A tyrosine on a β-strand, flanked by isoleucine and leucine side chains, marks the site where an antibody Fv is modelled against a DUF4783 domain-containing protein from a Cyclobacteriaceae bacterium. The structures and binding effects described here, however plausible, are computed rather than measured.

Target: MRTNKWIAVVVLAFIYGGAMAQTEIFAPIKDAIKANNAKEAIKHFNQSVDINIEGDVNNYSKAQAEFVLADFFKKHPASDFSIIHAGASENALMFYAICKYTSGGSSYSVLMRVKESAKKYYVHEISFIKE

Starting design: VH: DVQLVESGGGLVQPGGSLRLSCTVSGISVKSLWATWVRQAPGKGLEYIGYIFNRGREGYADSVKGRFTISKDTSKNTVYLQMNSLRAEDTAVYYCARIPIITQGMDLWGQGTLVTVSS VL: DIQMTQSPSTLSASVGDRVTITCQSSQNFGNNKELSWYQQKPGKAPKLLIYWADKLESGVPSRFSGSGSGTEFTLTISSLQPDDFATYYCAGGDVLSPWTFGQGTKLEIK

In silico complex, binder last:
């Protein structure tokens, strides 16, 4: 099968987007969450962010999000946090990471979605759903 | 321990309405990423839509504007409200869950039959 | 909207055969996107076999495997068993987006 310029660009963007999402976009926020460092984590958040804690969804300012995350980390200290999958969403307008958050004997599925603004990526949504 | 049980299927005339229920046990519907899938007699599977949380829902083009998915946390139930029913809506209707980690419909209800006929 | 096209529509095979079913997508999913495979027997709900294109669901026999990326994906059964005669569906979509099923492949005993 021959690839033309457009097909090759699309394939590379998906592959690069996934790898870039893990190594450049999500790695710092993954490290902050694994360390239960809410102040460091919100450096990567949009000024307005949707946070879903175990099915309770609210929109928070960046400053409010710090307290929400800190409270979650206090109640459920991380023993591990890892990225399971990452990729592009909505025709590469957003990027996502699906992660596993482990706290003692409990496990949470985490979904993060980011959008680019001025060559930086900011979290617009984060969900913690108990497994 | 998680179970999904559909109910509310039956015979309805064209242009009518029907609400299907997916009763959830073993997990709170608040945290459920739920889908509806239908299958007309002798035909393949057709995705209808999903609901995750408030503001995160989507529908297939074939039902958009006629069908609505919602949750009732007090009854731990997912609903499919079907309006302006047509003969081609005749099908077995399944609810299923999508775990975030796998992104696959790993648990399905038994299905409930909807027949749209005059 | 995404179209998922399966081939063949019907496949006749014998116990012990290796069979391959193909799913073509009108949209490029990249590697290991939300493409899954389902088995369905008459009167029963579908059963998840494969998720993320190539990950085997718990409790599914290892004779089932999935592969592919981009627009072309395959389900392979390495040695067909009597319990494997069923209809198979692929399904795909982006995370938090509407999904599409393929039209199905009926696997019949020869």
């Amino acid at each position: 099968m021959r690839t033309n310029k457009w097909i090759a660009v699309v394939v590379l963007a998906f592959i690069y987007g996934g790898a870039m999402a893990q190594t450049e976009i999500f790695a710092p926020i993954k490290d902050a969450i694994k360390a239960n460092n809410a102040k460091e984590a919100i450096k990567h958040f949009n000024q307005s962010v949707d946070i879903n804690i175990e099915g309770d969804v609210n929109n928070y300012s960046k400053a409010q999000a710090e307290f929400v995350l800190a409270d979650f980390f206090k109640k459920h200290p991380a023993s591990d946090f890892s990225i399971i999958h990452a990729g592009a969403s909505e025709n590469a307008l957003m990027f996502y990471a699906i992660c596993k958050y482990t706290s003692g004997g409990s496990s949470y599925s985490v979904l993060m979605r980011v959008k680019e603004s001025a060559k930086k990526y900011y979290v617009h949504e984060i969900s913690f759903i108990k497994e | 321990d998680v179970q999904l049980v559909e109910s509310g299927g039956g015979l309805v005339q064209p242009g009518g309405s029907l609400r299907l229920s997916c009763t959830v046990s073993g997990i709170s519907v608040k945290s459920l990423w739920a889908t509806w899938v239908r299958q007309a007699p002798g035909k393949g599977l057709e995705y209808i839509g999903y609901i995750f949380n408030r503001g995160r829902e989507g529908y297939a083009d074939s039902v958009k504007g006629r069908f609505t998915i919602s949750k009732d946390t007090s009854k731990n139930t997912v609903y499919l409200q079907m309006n302006s029913l047509r003969a081609e809506d005749t099908a077995v209707y399944y609810c299923a869950r999508i775990p975030i980690i796998t992104q696959g419909m790993d648990l399905w209800g038994q299905g409930t039959l909807v027949t749209v006929s005059s | 909207d995404i179209q998922m096209t399966q081939s063949p529509s019907t496949l006749s095979a014998s116990v012990g055969d290796r069979v391959t079913i193909t799913c073509q997508s009108s949209q490029n999913f990249g590697n290991n996107k939300e493409l899954s495979w389902y088995q369905q027997k008459p009167g029963k709900a579908p059963k998840l076999l494969i998720y993320w294109a190539d990950k085997l669901e718990s409790g599914v026999p290892s004779r089932f495997s999935g592969s592919g990326s981009g627009t072309e994906f395959t389900l392979t059964i390495s040695s067909l068993q009597p319990d494997d005669f069923a209809t198979y569906y692929c399904a795909g979509g982006d995370v938090l987006s509407p999904w599409t099923f393929g039209q199905g492949t009926k696997l019949e005993i020869k």

Numbering is sequential along each chain, and that tyrosine is target Y96.

## Round 1

Heavy-chain I100F is paired with light-chain D94L. I100 rests against target I98, S109 and I129, while D94 grazes target E90. Under these substitutions, predicted binding is far worse, and the starting design stays. No reliable complex emerges, so contacts cannot explain the loss or assign it to either change.

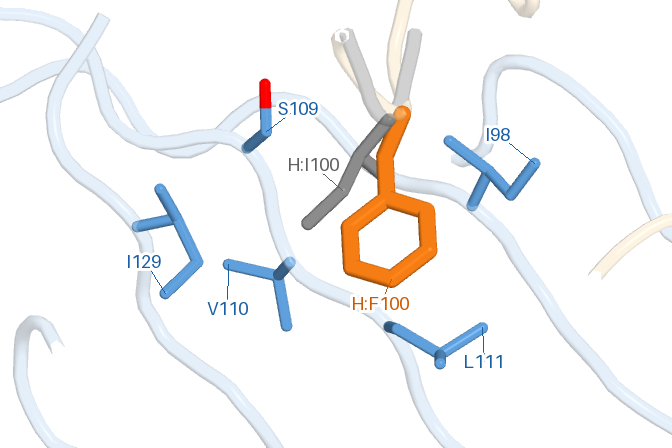
Heavy-chain I100F, with the old side chain gray, the new one orange, and target residues including I98, S109 and I129 blue. Each close-up shows one of several predicted models, with close polar atoms joined by dashes; only those that persist from model to model count as bonds in the text.

## Round 2

Heavy-chain K30G accompanies light-chain V95I. K30 touches target G55 and forms a salt bridge with D56, and V95 lies against target Y96 and L111. The predicted outcome is a loss of binding, and neither is kept. I95 trades target L111 for I98, while glycine gives up the salt bridge. Either could be responsible.

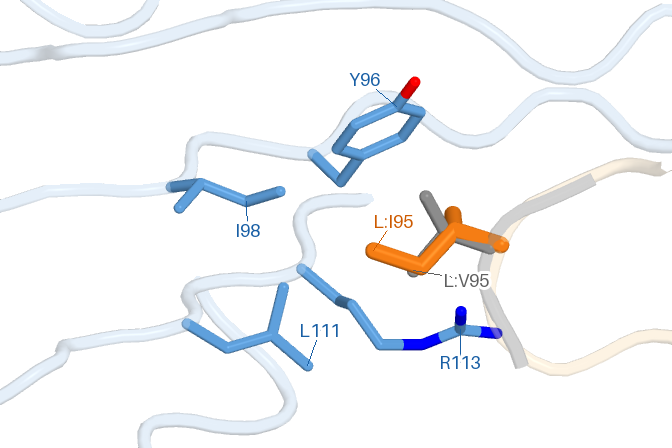
Light-chain V95I with target Y96, I98, L111 and R113.

## Round 3

Heavy-chain P99R replaces a CDR-H3 proline with no lasting target contact. The predictions read as a probable gain in affinity, making this the best design so far. R99 only brushes target E131, and light-chain L96 gains contact with target Y96. These contacts explain little, though attraction to E131 or a freer loop backbone may help.

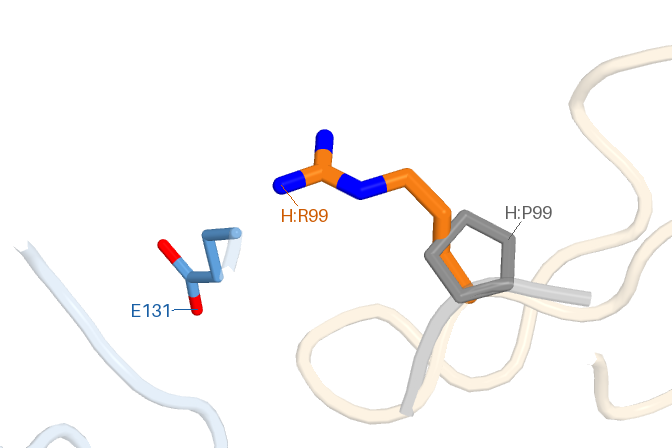
Heavy-chain P99R with target E131.

## Round 4

Heavy-chain G55R, R99K and I101S arrive together. G55 has no steady partner, R99 grazes target E131, and I101 now leans on target K100. Under this combination, modelled binding is better, and all three carry forward.

R55 forms a salt bridge with target D50 and touches V57. K99 settles against target E131, which also hydrogen-bonds with the S101 side chain and through backbone contacts with heavy-chain I100 and S101. Better pairing with these acidic residues probably helps, although no single substitution can take the credit.

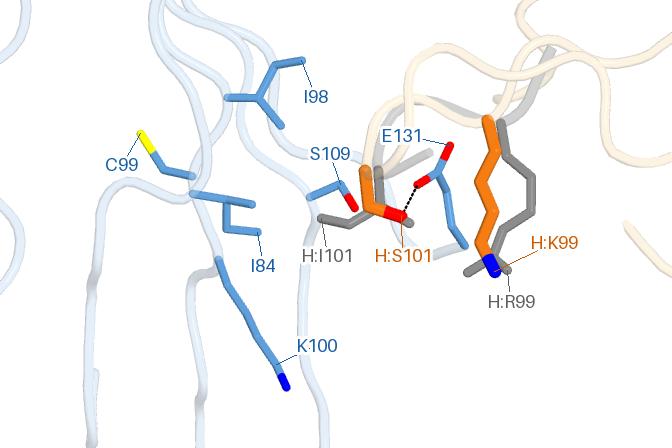
Heavy-chain I101S and R99K with target I84, K100, S109 and E131.

## Round 5

Heavy-chain R56N replaces an arginine that forms a salt bridge with target E125 but sits near the like-charged R113. The computed outcome is no real change in binding, so R56 stays. Asparagine hydrogen-bonds to both target residues, suggesting that these bonds and the relief of repulsion offset the lost salt bridge.

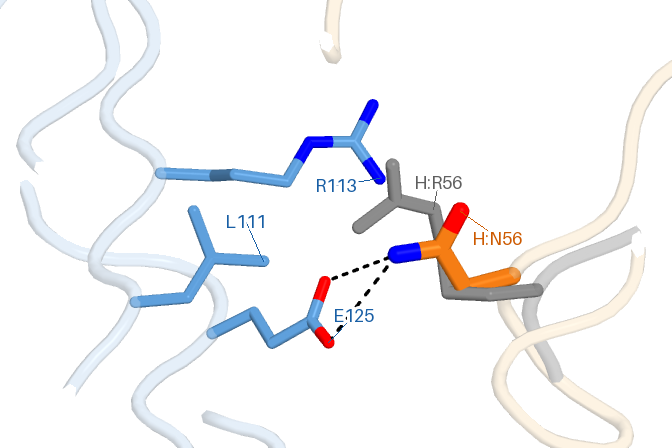
Heavy-chain R56N with target L111, R113 and E125.

## Round 6

Heavy-chain R54M changes a residue that touches target V57 and hydrogen-bonds to its backbone. The likely reading is no real difference in predicted affinity, and R54 is retained. Methionine finds no stable partner, which suggests that the arginine's contacts contribute little.

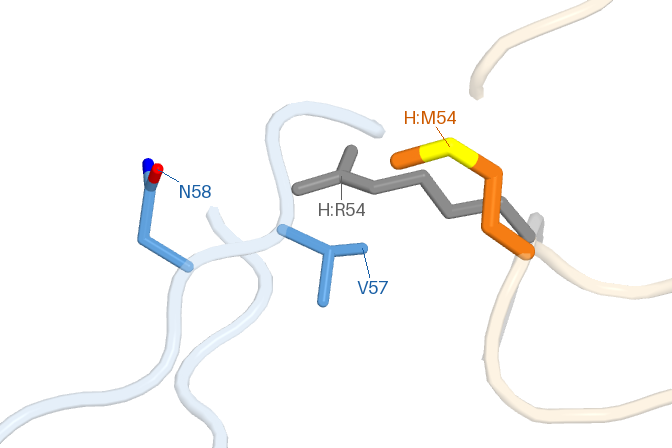
Heavy-chain R54M with target V57 and N58.

## Round 7

Heavy-chain R54L and S101A join light-chain E34H. The old residues hydrogen-bond to target V57, E131 and Y96, respectively. Under these substitutions, predicted binding is essentially unaffected, and none is adopted. L54 and H34 lose touch with the target, while A101 keeps the backbone bond to E131. The serine hydroxyl and E34 appear dispensable, although a new bond from light-chain N32 to the target A88 backbone may compensate.

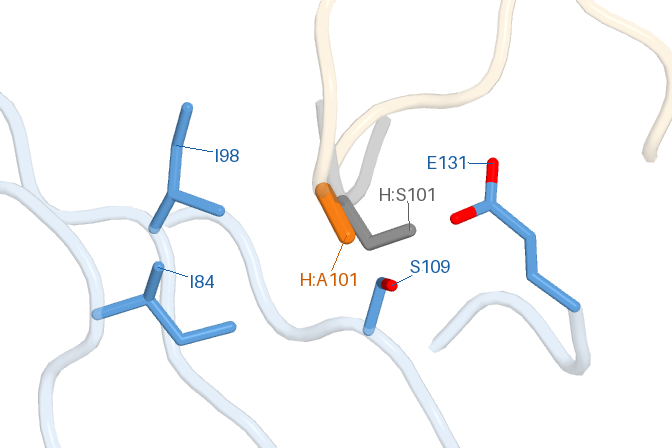
Heavy-chain S101A with target I84, I98, S109 and E131.

## Round 8

Heavy-chain R54P and K99R alter residues touching target V57 and E131, respectively. The expected outcome is no real change in binding, and the pair is set aside. Proline makes no lasting contact, and R99 only skims E131. Position 54 again seems tolerant, even of a constrained backbone.

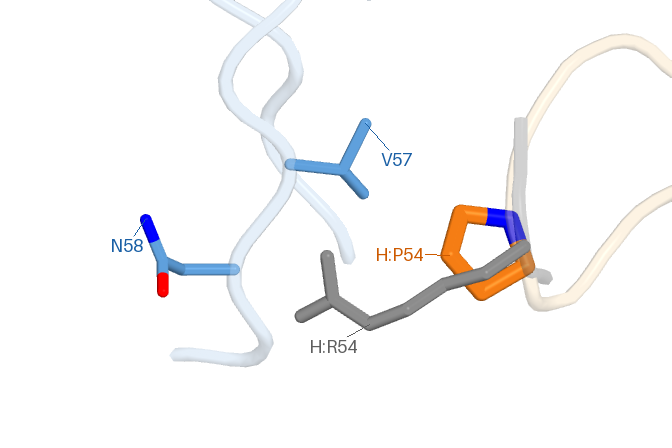
Heavy-chain R54P with target V57 and N58.

## Round 9

Heavy-chain S101E replaces the serine hydrogen-bonded to target E131. This reads as a probable loss in computed affinity, so serine stays. Glutamate bonds to target S109 but brings its negative charge near E131, and the bonds from heavy-chain positions 100 and 101 to E131 disappear. Since alanine is tolerated, charge and bulk are likelier causes than the missing hydroxyl.

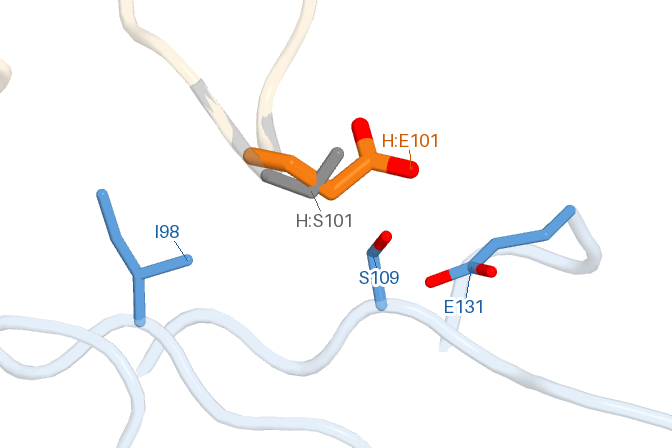
Heavy-chain S101E with target I98, S109 and E131.

## Round 10

Light-chain D94N and V95F change neighbours in CDR-L3. Both old residues now touch target Y96, and V95 also meets target L111. Under this pair, predicted binding is better, giving a new best design so far.

N94 keeps its contact, F95 spans target Y96, I98 and L111, and light-chain N32 gains a hydrogen bond to target Q22. The ring plausibly covers this hydrophobic patch more fully than valine, though removing the charge at position 94 may also contribute.

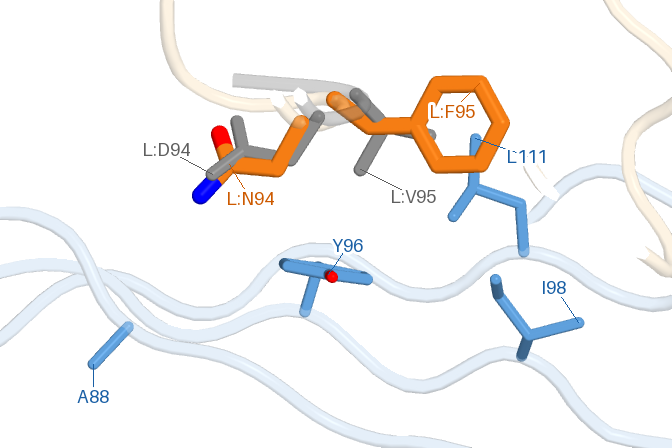
Light-chain V95F and D94N with target A88, Y96, I98 and L111.

## Round 11

Heavy-chain K99R, now alone, replaces the lysine lying against target E131. The modelled outcome is no real change in binding, and lysine remains. Arginine makes only glancing contact with E131, so close packing here seems unimportant when the positive charge is preserved.

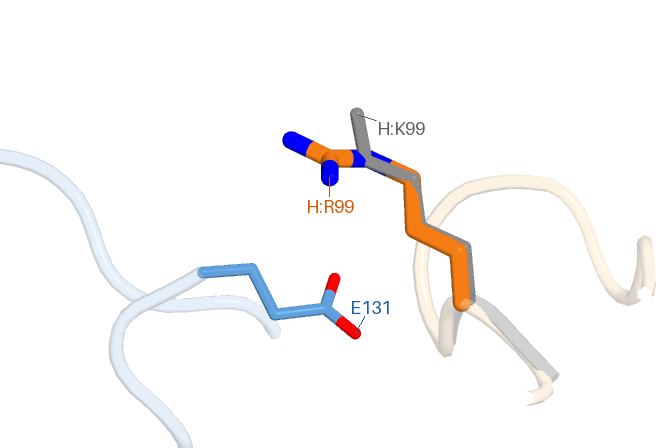
Heavy-chain K99R with target E131.

## Round 12

Light-chain Q27L changes a glutamine that just reaches target E90. The predictions suggest no real difference in affinity, and Q27 stays. Leucine sits more fully against E90, but a hydrophobic side chain presumably gains little beside a charged loop residue.

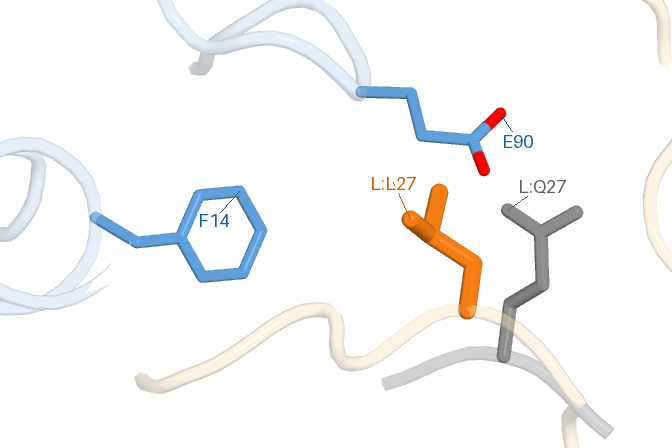
Light-chain Q27L with target F14 and E90.

## Round 13

Heavy-chain Q103F comes with light-chain N31G. Q103 touches target Y96 and I98 and hydrogen-bonds to the tyrosine, whereas N31 has no regular partner. Under these substitutions, computed binding is worse, and both are dropped. F103 touches the same residues without the hydrogen bond, and light-chain F95 loses target I98. The missing bond or crowding between rings may be responsible.

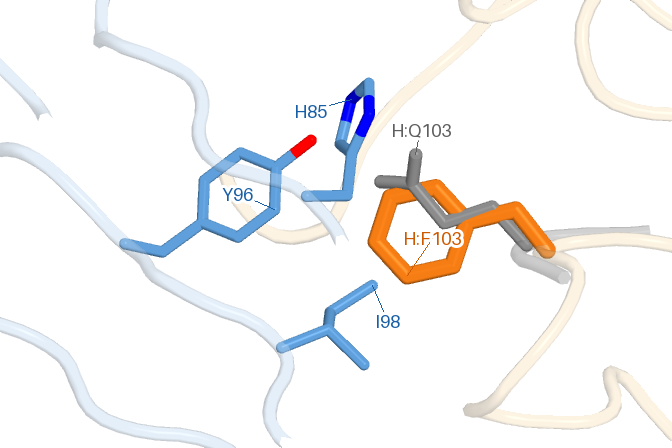
Heavy-chain Q103F with target H85, Y96 and I98.

## Round 14

Light-chain N31G, by itself, removes a side chain with no sustained target contact. The predicted outcome is no real change in binding, so N31 stays. Light-chain N32 loses target Q22, H85 and G87, while light-chain E34 picks up H85. This points to Q103F as the likely source of the preceding loss.

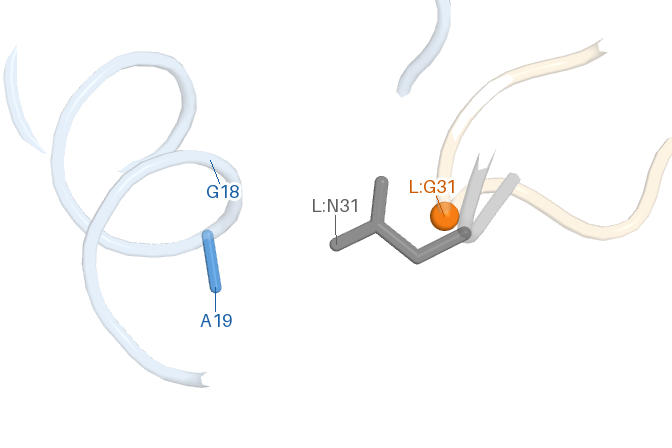
Light-chain N31G with target G18 and A19.

## Round 15

Light-chain E34I and F95L are combined. E34 hydrogen-bonds to target Y96, and F95 covers target Y96, I98 and L111. The reading is a probable loss in modelled affinity, and neither is kept. Both new residues touch Y96, but L95 misses I98, and Y96 loses its bonds to position 34 and heavy-chain Q103. Losing those bonds is tolerated in round 7, so the missing ring is the likelier cause, though it is not isolated.

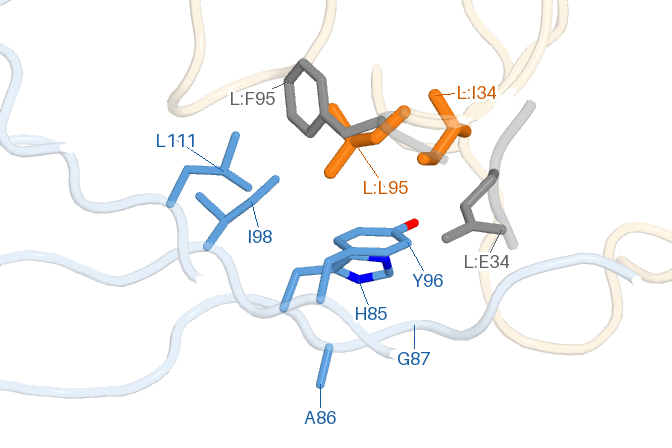
Light-chain F95L and E34I with target H85, Y96, I98 and L111.

## Round 16

Light-chain F95Y is paired with light-chain L96Q. F95 sits on the patch around target Y96, and L96 nestles among target A88, S89, M94, F95, Y96 and R113. Under this pair, predicted binding is worse, and the best design so far stands. The new tyrosine hydrogen-bonds to target E125 but leaves I98. The glutamine bonds to target R113 and otherwise retains only Y96. These polar bonds apparently fail to repay the lost hydrophobic packing.

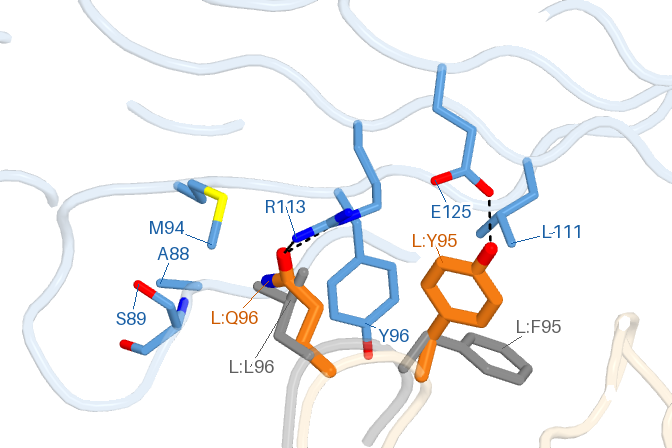
Light-chain L96Q and F95Y with target M94, Y96, R113 and E125.

## The final design

The best design overall comes from round 10 and carries heavy-chain G55R, P99K and I101S with light-chain D94N and V95F. It is predicted to bind far better than the start, through a confidently modelled interface.

Final design: VH: DVQLVESGGGLVQPGGSLRLSCTVSGISVKSLWATWVRQAPGKGLEYIGYIFNRRREGYADSVKGRFTISKDTSKNTVYLQMNSLRAEDTAVYYCARIKISTQGMDLWGQGTLVTVSS VL: DIQMTQSPSTLSASVGDRVTITCQSSQNFGNNKELSWYQQKPGKAPKLLIYWADKLESGVPSRFSGSGSGTEFTLTISSLQPDDFATYYCAGGNFLSPWTFGQGTKLEIK

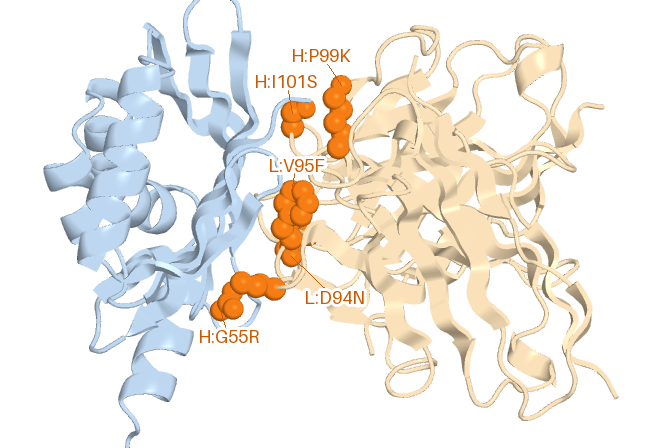
The whole final complex, with the target pale blue, the binder pale orange, and side chains that differ from the start as orange spheres.

## What the target wants

The predictions favor hydrophobic cover over target Y96, I98 and L111, with phenylalanine at light-chain 95 and leucine at 96, beside a hydrogen-bonding glutamine at heavy-chain 103. Light-chain W52 and heavy-chain F52 add aromatic contacts but remain untested.

Around this patch, they favor positive side chains at heavy-chain 30, 55 and 99, facing target D56, D50 and E131. A small, uncharged residue at heavy-chain 101, next to I100, preserves the backbone bonds to E131. Several of these preferences rest on combined substitutions. Heavy-chain 54 and 56 and light-chain 27 and 31 tolerate the replacements tried.

The predictions argue against an acidic residue at heavy-chain 101 and probably against phenylalanine at 103. Less certainly, they disfavor polar or smaller replacements at light-chain 95 and 96. Heavy-chain I100F combined with light-chain D94L, the largest predicted loss, is best avoided.